The binder covered a patch of strands and an adjoining loop on large ribosomal subunit protein bL21 from Gammaproteobacteria. On this surface, valine, leucine and methionine side chains lay alongside polar and charged ones. The binder was a helical miniprotein of 91 residues. All structures described here, and all gains, losses and ties, were computed rather than measured.

Target sequence: MYAVFESGGKQHRVVPGETLTLERLDAPIGSDVSFDSVLMVKDQEKDKVSVGTPYLANCKVNARVVSHSRQPKITVIKFKRRKNYLRRKGHRQHTTLVEITSIEQKGK

Starting binder sequence: DRHMYRLIAERARVILREIEATRGGPVPEGVAQRFIDAQRDAAAVEPAARGVMIDPEIMLEIYDEEEDERVTYIVFREQAKTLIAFLDRLQ

Here is the predicted structure of the unmutated complex.
């Protein structure tokens, strides 16, 4: 069983138990989060696939927040030559690691 | 650009007919690649297309990893229909 869902403007193909790095979520470590923007679900046991147009209305991907992290600052080799170039290249990405706990399909 | 929307939609219609001709069997690799190319071209002309479709990279992953050819058939068929419908609404 797997699903494709969207979070933070990006799509992810996931199975339950998988860990996944997402763009920063404003949620505490250990808390549960749900994603409603599910584009498809493949049911492992029933030989069925559901594809949304674009989203499936009765599906959620559930996850638990594992950690928050900042990506390493991009090395800015040209800081001596162009200072505004440094600022554009030095931006750190903020991420959240989640563990996928379940894929829900209601009305099955 | 209406002209580009029409051209891409027509490419997608040809691809959909080729997918449907398999009758649930294997989608040929060339057909799958042409659909993914059409997805990318649509998103280049109209970025909103990315919000209504499964990402091309995920479509490739499904095509490459899915052992059940009927799953691949359904996913590509429905995505081709969605792309066509999206582009037709812009005209």
């Amino acid at each position: 069983m797997y699903a494709v869902f969207e979070s933070g403007g990006k799509q992810h193909r996931v199975v339950p138990g998988e860990t996944l790095t997402l763009e920063r979520l404003d949620a505490p470590i250990g808390s549960d989060v749900s994603f409603d923007s599910v584009l498809m679900v493949k049911d492992q046991e029933k030989d069925k696939v559901s594809v949304g147009t674009p989203y499936l209305a009765n599906c959620k991907v559930n996850a638990r927040v594992v950690s928050h992290s900042r990506q390493p600052k991009i090395t800015v080799i040209k800081f001596k030559r162009r200072k505004n170039y440094l600022r554009r290249k030095g931006h750190r990405q903020h991420t959240t690691l989640v563990e996928i706990t379940s894929i829900e399909q209601k009305g099955k | 650009d209406r002209h580009m929307y029409r051209l891409i939609a027509e490419r997608a219609r040809v691809i959909l007919r080729e997918i449907e001709a398999t009758r649930g069997g294997p989608v040929p690799e060339g057909v799958a690649q042409r659909f993914i190319d059409a997805q990318r071209d649509a998103a280049a002309v109209e970025p909103a297309a990315r919000g209504v479709m499964i990402d091309p990279e995920i479509m490739l992953e499904i095509y490459d990893e899915e052992e059940d050819e009927r799953v691949t058939y359904i996913v590509f068929r429905e995505q081709a229909k969605t792309l066509i419908a999206f582009l037709d609404r812009l005209q």

In the starting model, a binder loop carrying Met53, Ile54 and Asp55 ran past target Gln11, Leu39 and Met40. Binder helix 4 faced target Val4 and the stretch from Gln11 to Arg13, the next loop reached target Tyr2 and Lys42, and helix 5 lay over target Met40, Lys42, Val49 and Val51. Every mutation below was made in the binder, each time on the best design so far.

In round 1 the binder underwent p.Ile74Met, and its complex was predicted to form about as readily as the starting one. Isoleucine and methionine at this helix 5 position both rested against target Val49, suggesting that a branched or a flexible hydrophobic side chain could serve. Ile74 stayed.

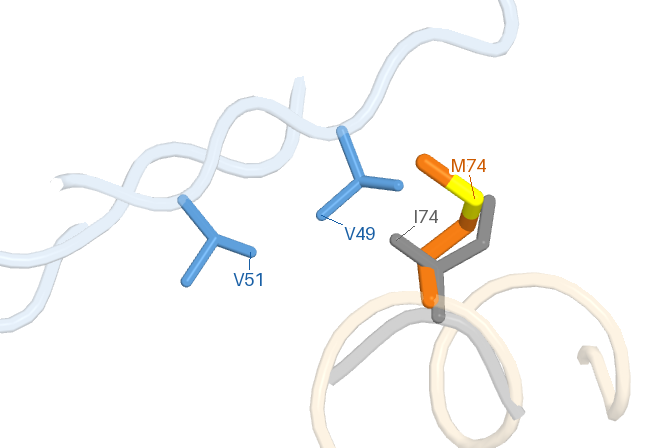
The p.Ile74Met site with target Val49 and Val51, showing the old side chain in gray, the new one in orange and target residues in blue. These views use one predicted model apiece and draw its polar contacts as dashes; the discussion ignores those that don't recur across predictions.

With p.Met53Phe in round 2, predicted binding came out stronger than for the starting design. Both loop residues hydrogen-bonded to target Gln11 through the backbone, so the contacts did not explain the gain. A stiffer aromatic side chain may have helped to settle the loop. Phe53 was carried forward.

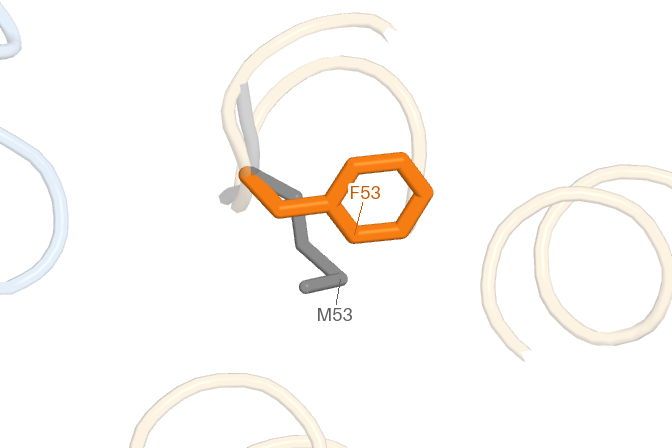
The p.Met53Phe site, with no target residue near enough to be drawn.

In terms of predicted binding, p.Val52Ile in round 3 was a step backward from the best design so far. This helix 3 residue only grazed target Pro54, before and after. The extra carbon gained no contact and may have been awkward to fit beside the binding loop, so Val52 remained.

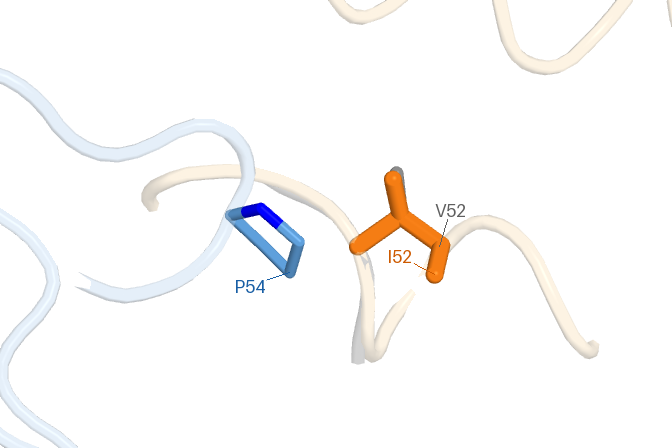
The p.Val52Ile site beside target Pro54.

After p.Asp1Ser in round 4, the modelled interface was plausibly as stable as before. Neither residue at the start of the chain had a lasting contact with the target. Elsewhere, binder Ile58 lost its packing against target Arg13 at no evident cost. The mutation was not kept.

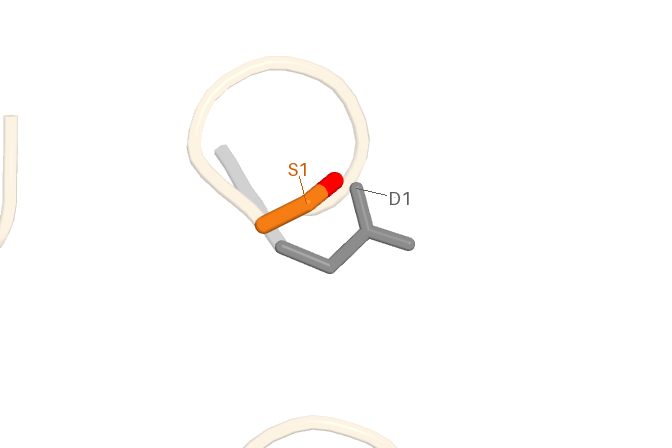
The p.Asp1Ser site, with no target residue within drawing range.

Round 5 combined p.Arg50Thr, p.Ile58Tyr and p.Asp68Arg, and the variant lost heavily on predicted affinity against the best design so far. Beforehand, binder Arg50 had brushed target Gln11, binder Asp68 had sat near the like charge of target Asp47, and binder Ile58 had nestled among target Val4, Gln11, His12 and Arg13. The variant could not be placed reliably on the target, so its contacts were unknown. A bulky tyrosine might have overfilled the isoleucine's site, outweighing any relief of repulsion at position 68, but no single mutation could be blamed. All three were dropped.

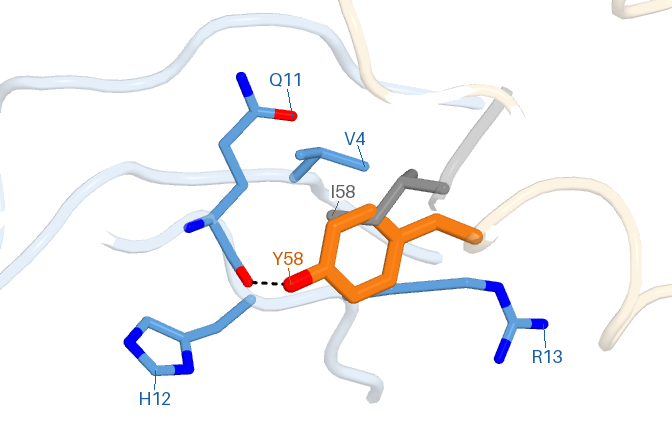
The p.Ile58Tyr site among target Val4, Gln11, His12 and Arg13.

When the binder underwent p.Phe53Tyr in round 6, the complex was predicted to form far less readily. Phe53 had made a backbone hydrogen bond to target Gln11, whereas the tyrosine variant had no dependable binding arrangement. Tyrosine adds only a hydroxyl group, which needs room and is costly to bury without a hydrogen-bond partner. Either demand might explain why a position that accepted methionine and phenylalanine fared so poorly with it. Phe53 was retained.

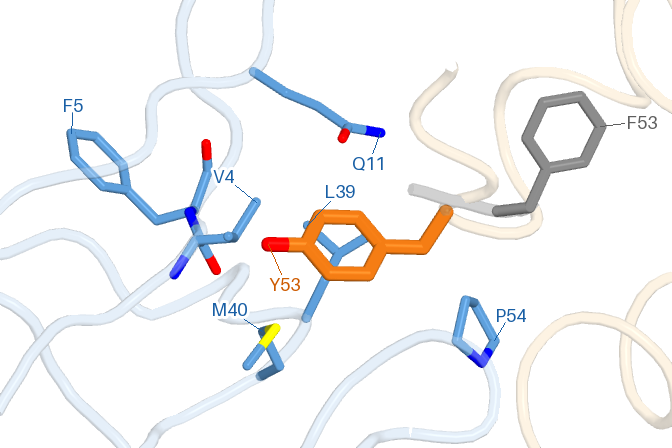
The p.Phe53Tyr variant laid onto the earlier design's pose, with target Val4, Phe5, Gln11, Leu39, Met40 and Pro54.

With p.Glu66Gln, p.Val71Leu and p.Glu78His in round 7, computed binding came out weaker than for the best design so far. Binder Glu66 had hydrogen-bonded to target Tyr2 and lain against target Lys42, forming a salt bridge with it; the neutral glutamine held neither partner. On helix 5, Leu71 added target Met40 to the valine's contacts with target Lys42 and Val49, while His78 kept target Val51 and gained packing and a hydrogen bond with target Thr53. New contacts thus did not guarantee a better design, although the source of the loss could not be isolated. The set was discarded.

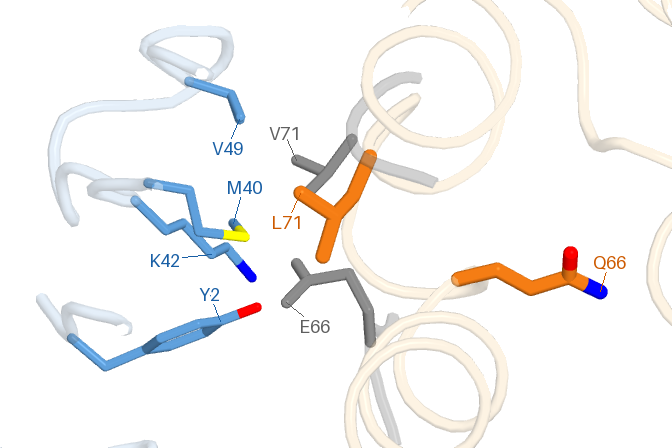
The p.Val71Leu and p.Glu66Gln sites with target Tyr2, Met40, Lys42 and Val49.

For predicted binding, p.Gln79Ser in round 8 was a setback. The glutamine on helix 5 had just reached target Val51 and Gly52, and the shorter serine made no lasting contact. That light touch may have mattered, or serine, which favors helices less than glutamine does, may have loosened the helix. Gln79 stayed.

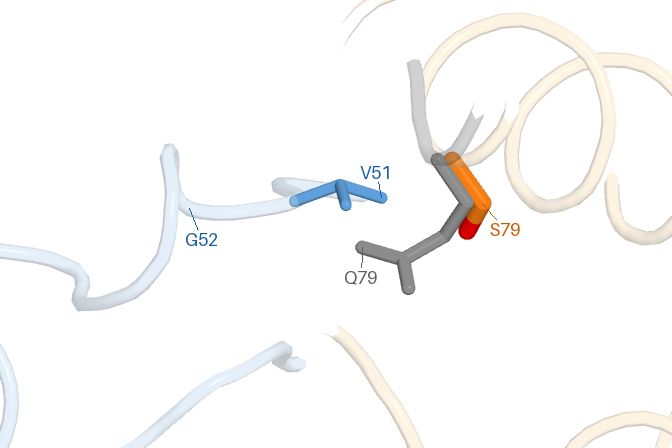
The p.Gln79Ser site with target Val51 and Gly52.

The modelled interface after p.Val71Ile in round 9 was plausibly no more or less stable. Isoleucine kept the contact with target Val49 but traded target Lys42 for Lys46 and Asp47. A slightly larger hydrophobic side chain apparently changed neighbors without net benefit, and Val71 remained.

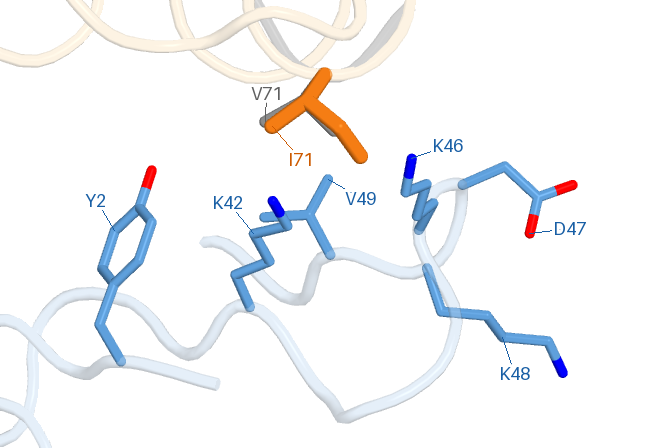
The p.Val71Ile site with target Tyr2, Lys42, Lys46, Asp47, Lys48 and Val49.

Against the best design so far, the round 10 variant carrying p.Ile62Leu, p.Val71Gln and p.Ile74Val lost by a wide margin on predicted affinity. Binder Leu62 touched target Tyr2 and Arg13 as well as Met40, the isoleucine's partner, and binder Gln71 and Val74 kept their predecessors' partners. Elsewhere, however, binder Ile58 came away from target Arg13, and binder Glu66 lost its hydrogen bond to target Tyr2 and its packing against target Lys42. A polar residue and a smaller one may have covered target Val49 less well, or the leucine may have displaced its neighbors. None of the three was kept.

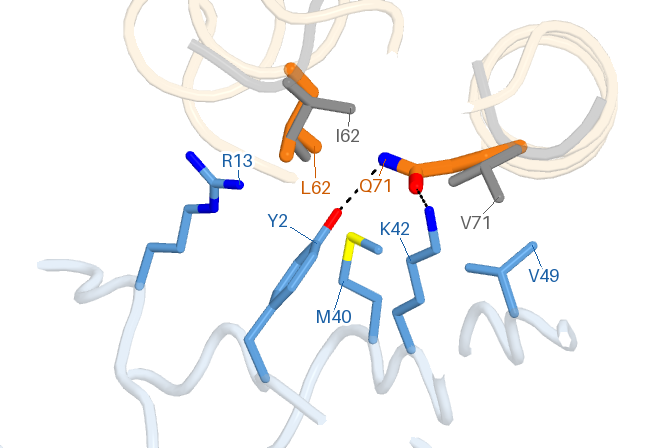
The p.Val71Gln and p.Ile62Leu sites with target Tyr2, Arg13, Met40, Lys42 and Val49.

Once the binder underwent p.Ile54Gln in round 11, the complex was expected to form much less readily. The loop isoleucine had pressed against target Leu39 and Met40, and no trustworthy placement emerged for the glutamine variant. An amide gives up favorable interactions with water when buried against such nonpolar side chains, which probably made it a poor substitute. Ile54 was retained.

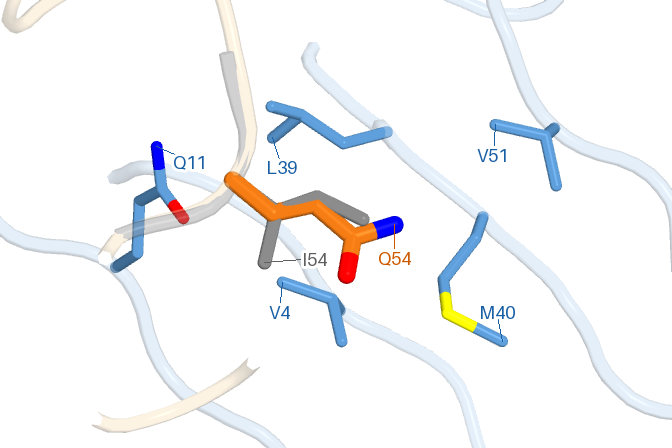
The p.Ile54Gln variant laid onto the earlier design's pose, with target Val4, Gln11, Leu39, Met40 and Val51.

With p.Glu29Arg in round 12, predicted binding came out stronger than for the best design so far. Neither residue at this helix 2 position steadily touched the target, leaving the gain unexplained by contacts. Reversing the charge might have improved the binder's internal or long-range electrostatics. Arg29 was carried forward alongside Phe53.

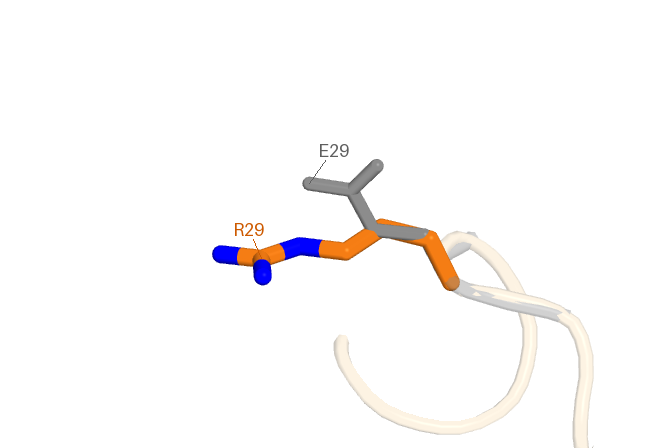
The p.Glu29Arg site, with no target residue close enough to show.

In terms of computed binding, p.Leu7Ala in round 13 was neither a gain nor a loss. This helix 1 position lay outside the interface with either side chain. Binder Glu66 lost its salt bridge to target Lys42, which suggested that this charge pair was dispensable. Leu7 stayed.

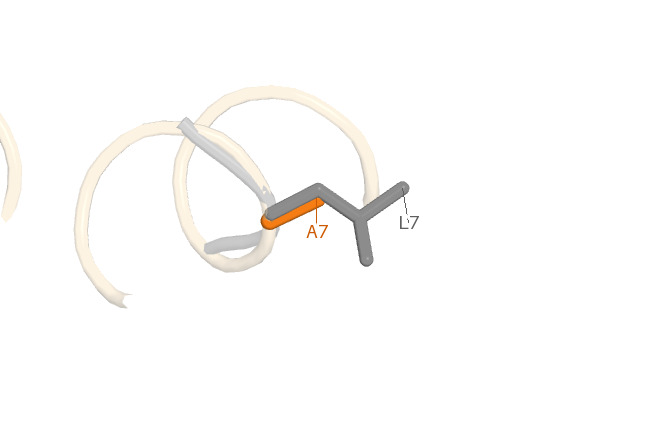
The p.Leu7Ala site, with no target residue near enough to be drawn.

After p.Ala12Leu, p.Glu69Pro and p.Thr72Ile in round 14, the modelled interface was plausibly more stable. None of these positions had a persistent target contact before or after. Elsewhere, binder Glu66 gained packing against target Tyr2, and binder Glu61 stopped packing against target Arg13 while keeping their salt bridge. Larger hydrophobic residues on helices 1 and 5 could have firmed up the binder's fold, and proline often suits the start of a helix, here helix 5. The credit could not be divided, and all three entered the best design so far.

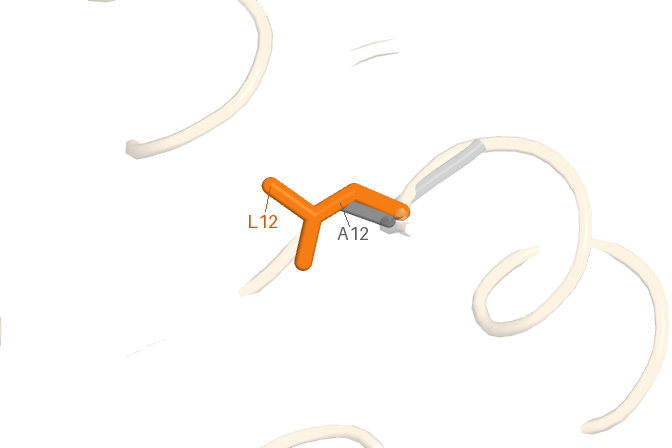
The p.Ala12Leu site, with no target residue within drawing range.

Against that design, the p.Glu65Gln variant of round 15 tied on predicted affinity. A salt bridge from helix 4 to target Arg13 became a hydrogen bond. A neutral partner for the arginine seemed sufficient here, perhaps because binder Glu61 still offered a negative charge nearby. Glu65 remained.

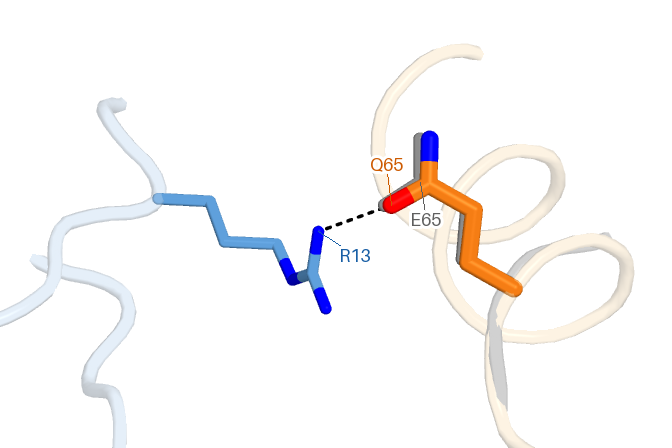
The p.Glu65Gln site beside target Arg13.

When the binder underwent p.Glu61Arg in round 16, the complex was predicted to form about as readily as before. The salt bridge to target Arg13 gave way to two neighboring positive charges, and packing was lost between binder Ile58 and target Arg13 and between binder Glu66 and target Tyr2. These changes did not explain a tie, though water can screen exposed charges and long side chains can bend apart. Glu61 was kept.

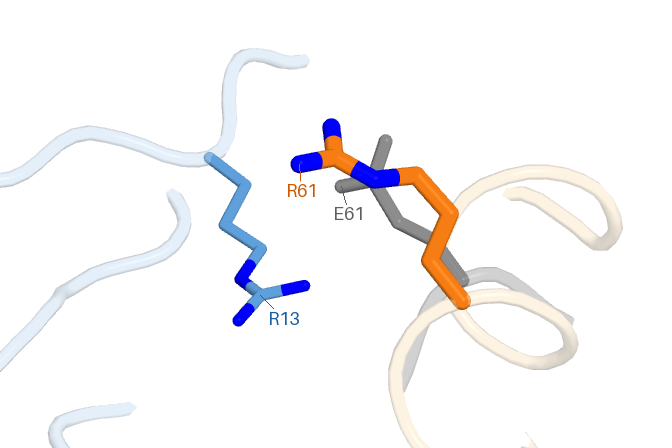
The p.Glu61Arg site beside target Arg13.

With p.Asp55Ala in round 17, predicted binding came out about equal to that of the best design so far. Alanine lost the aspartate's packing against target Gln11 but preserved the backbone hydrogen bond to it. The main chain therefore seemed to do the useful work at this loop position. Asp55 stayed.

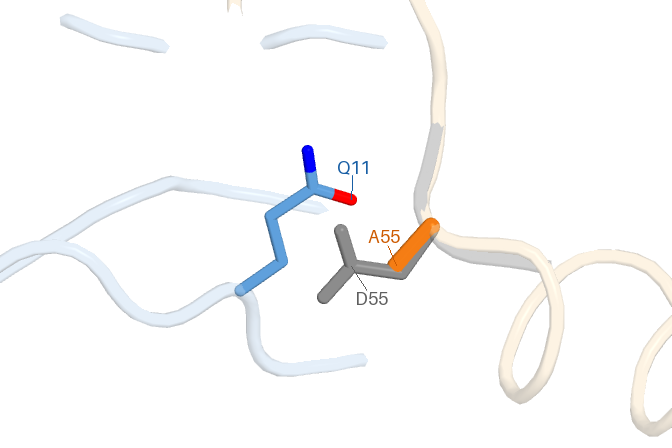
The p.Asp55Ala site beside target Gln11.

For predicted binding, p.Glu66Tyr in round 18 was neither an advance nor a retreat. Tyrosine held none of the glutamate's contacts with target Tyr2 and Lys42, and binder Ile58 lost touch with target His12. Meanwhile, binder Glu67 took up packing and a hydrogen bond with target Tyr2, and binder Arg70 settled against target Asp47, so neighbors may have compensated. The mutation was not adopted.

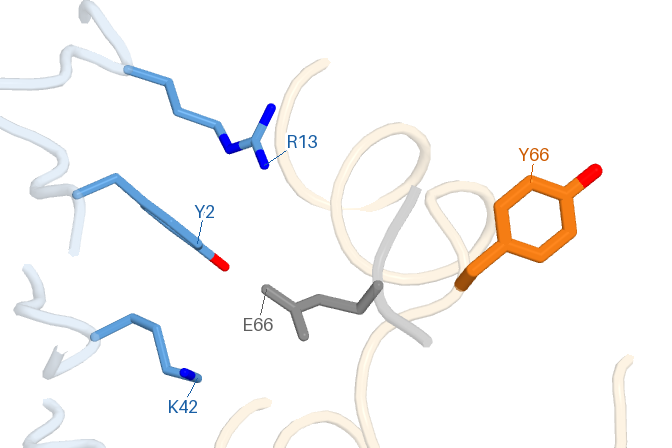
The p.Glu66Tyr site with target Tyr2, Arg13 and Lys42.

The best design overall came from round 14 and carried p.Ala12Leu, p.Glu29Arg, p.Met53Phe, p.Glu69Pro and p.Thr72Ile. It was predicted to bind far better than the starting design, and its interface was modelled with confidence.

Final binder sequence: DRHMYRLIAERLRVILREIEATRGGPVPRGVAQRFIDAQRDAAAVEPAARGVFIDPEIMLEIYDEEEDPRVIYIVFREQAKTLIAFLDRLQ

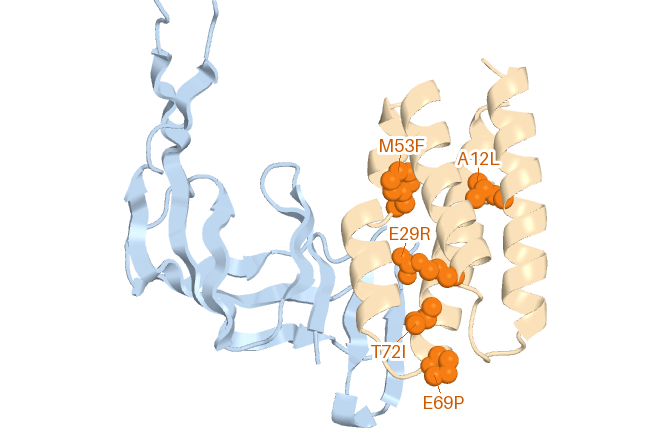
The whole final complex, with the target in pale blue, the binder in pale orange and side chains that differ from the start as orange spheres.

Taken together, the predictions favored a binder that laid hydrophobic side chains across the target's strands: Ile54 on target Leu39 and Met40, Ile58 among target Val4, Gln11, His12 and Arg13, and Val71, Ile74 and Val75 over target Lys42, Val49 and Met40. The binder's backbone at positions 53 and 55 held target Gln11, and phenylalanine was the preferred side chain of those tried at 53. Binder positions 71 and 74 each tolerated a similar hydrophobic residue. Binder glutamates 61, 65 and 66 paired with target Arg13 and Lys42, but each could be replaced singly at little predicted cost, while some gains came from outside the interface altogether.

The predictions argued against glutamine at binder position 54, tyrosine at 53, isoleucine at 52 and serine at 79. Tyrosine at 58 and glutamine at 71 were also suspect, though tested only in combination with other mutations. Above all, the predictions favored keeping binder positions 53 and 54 nonpolar, with the loop's backbone paired to target Gln11.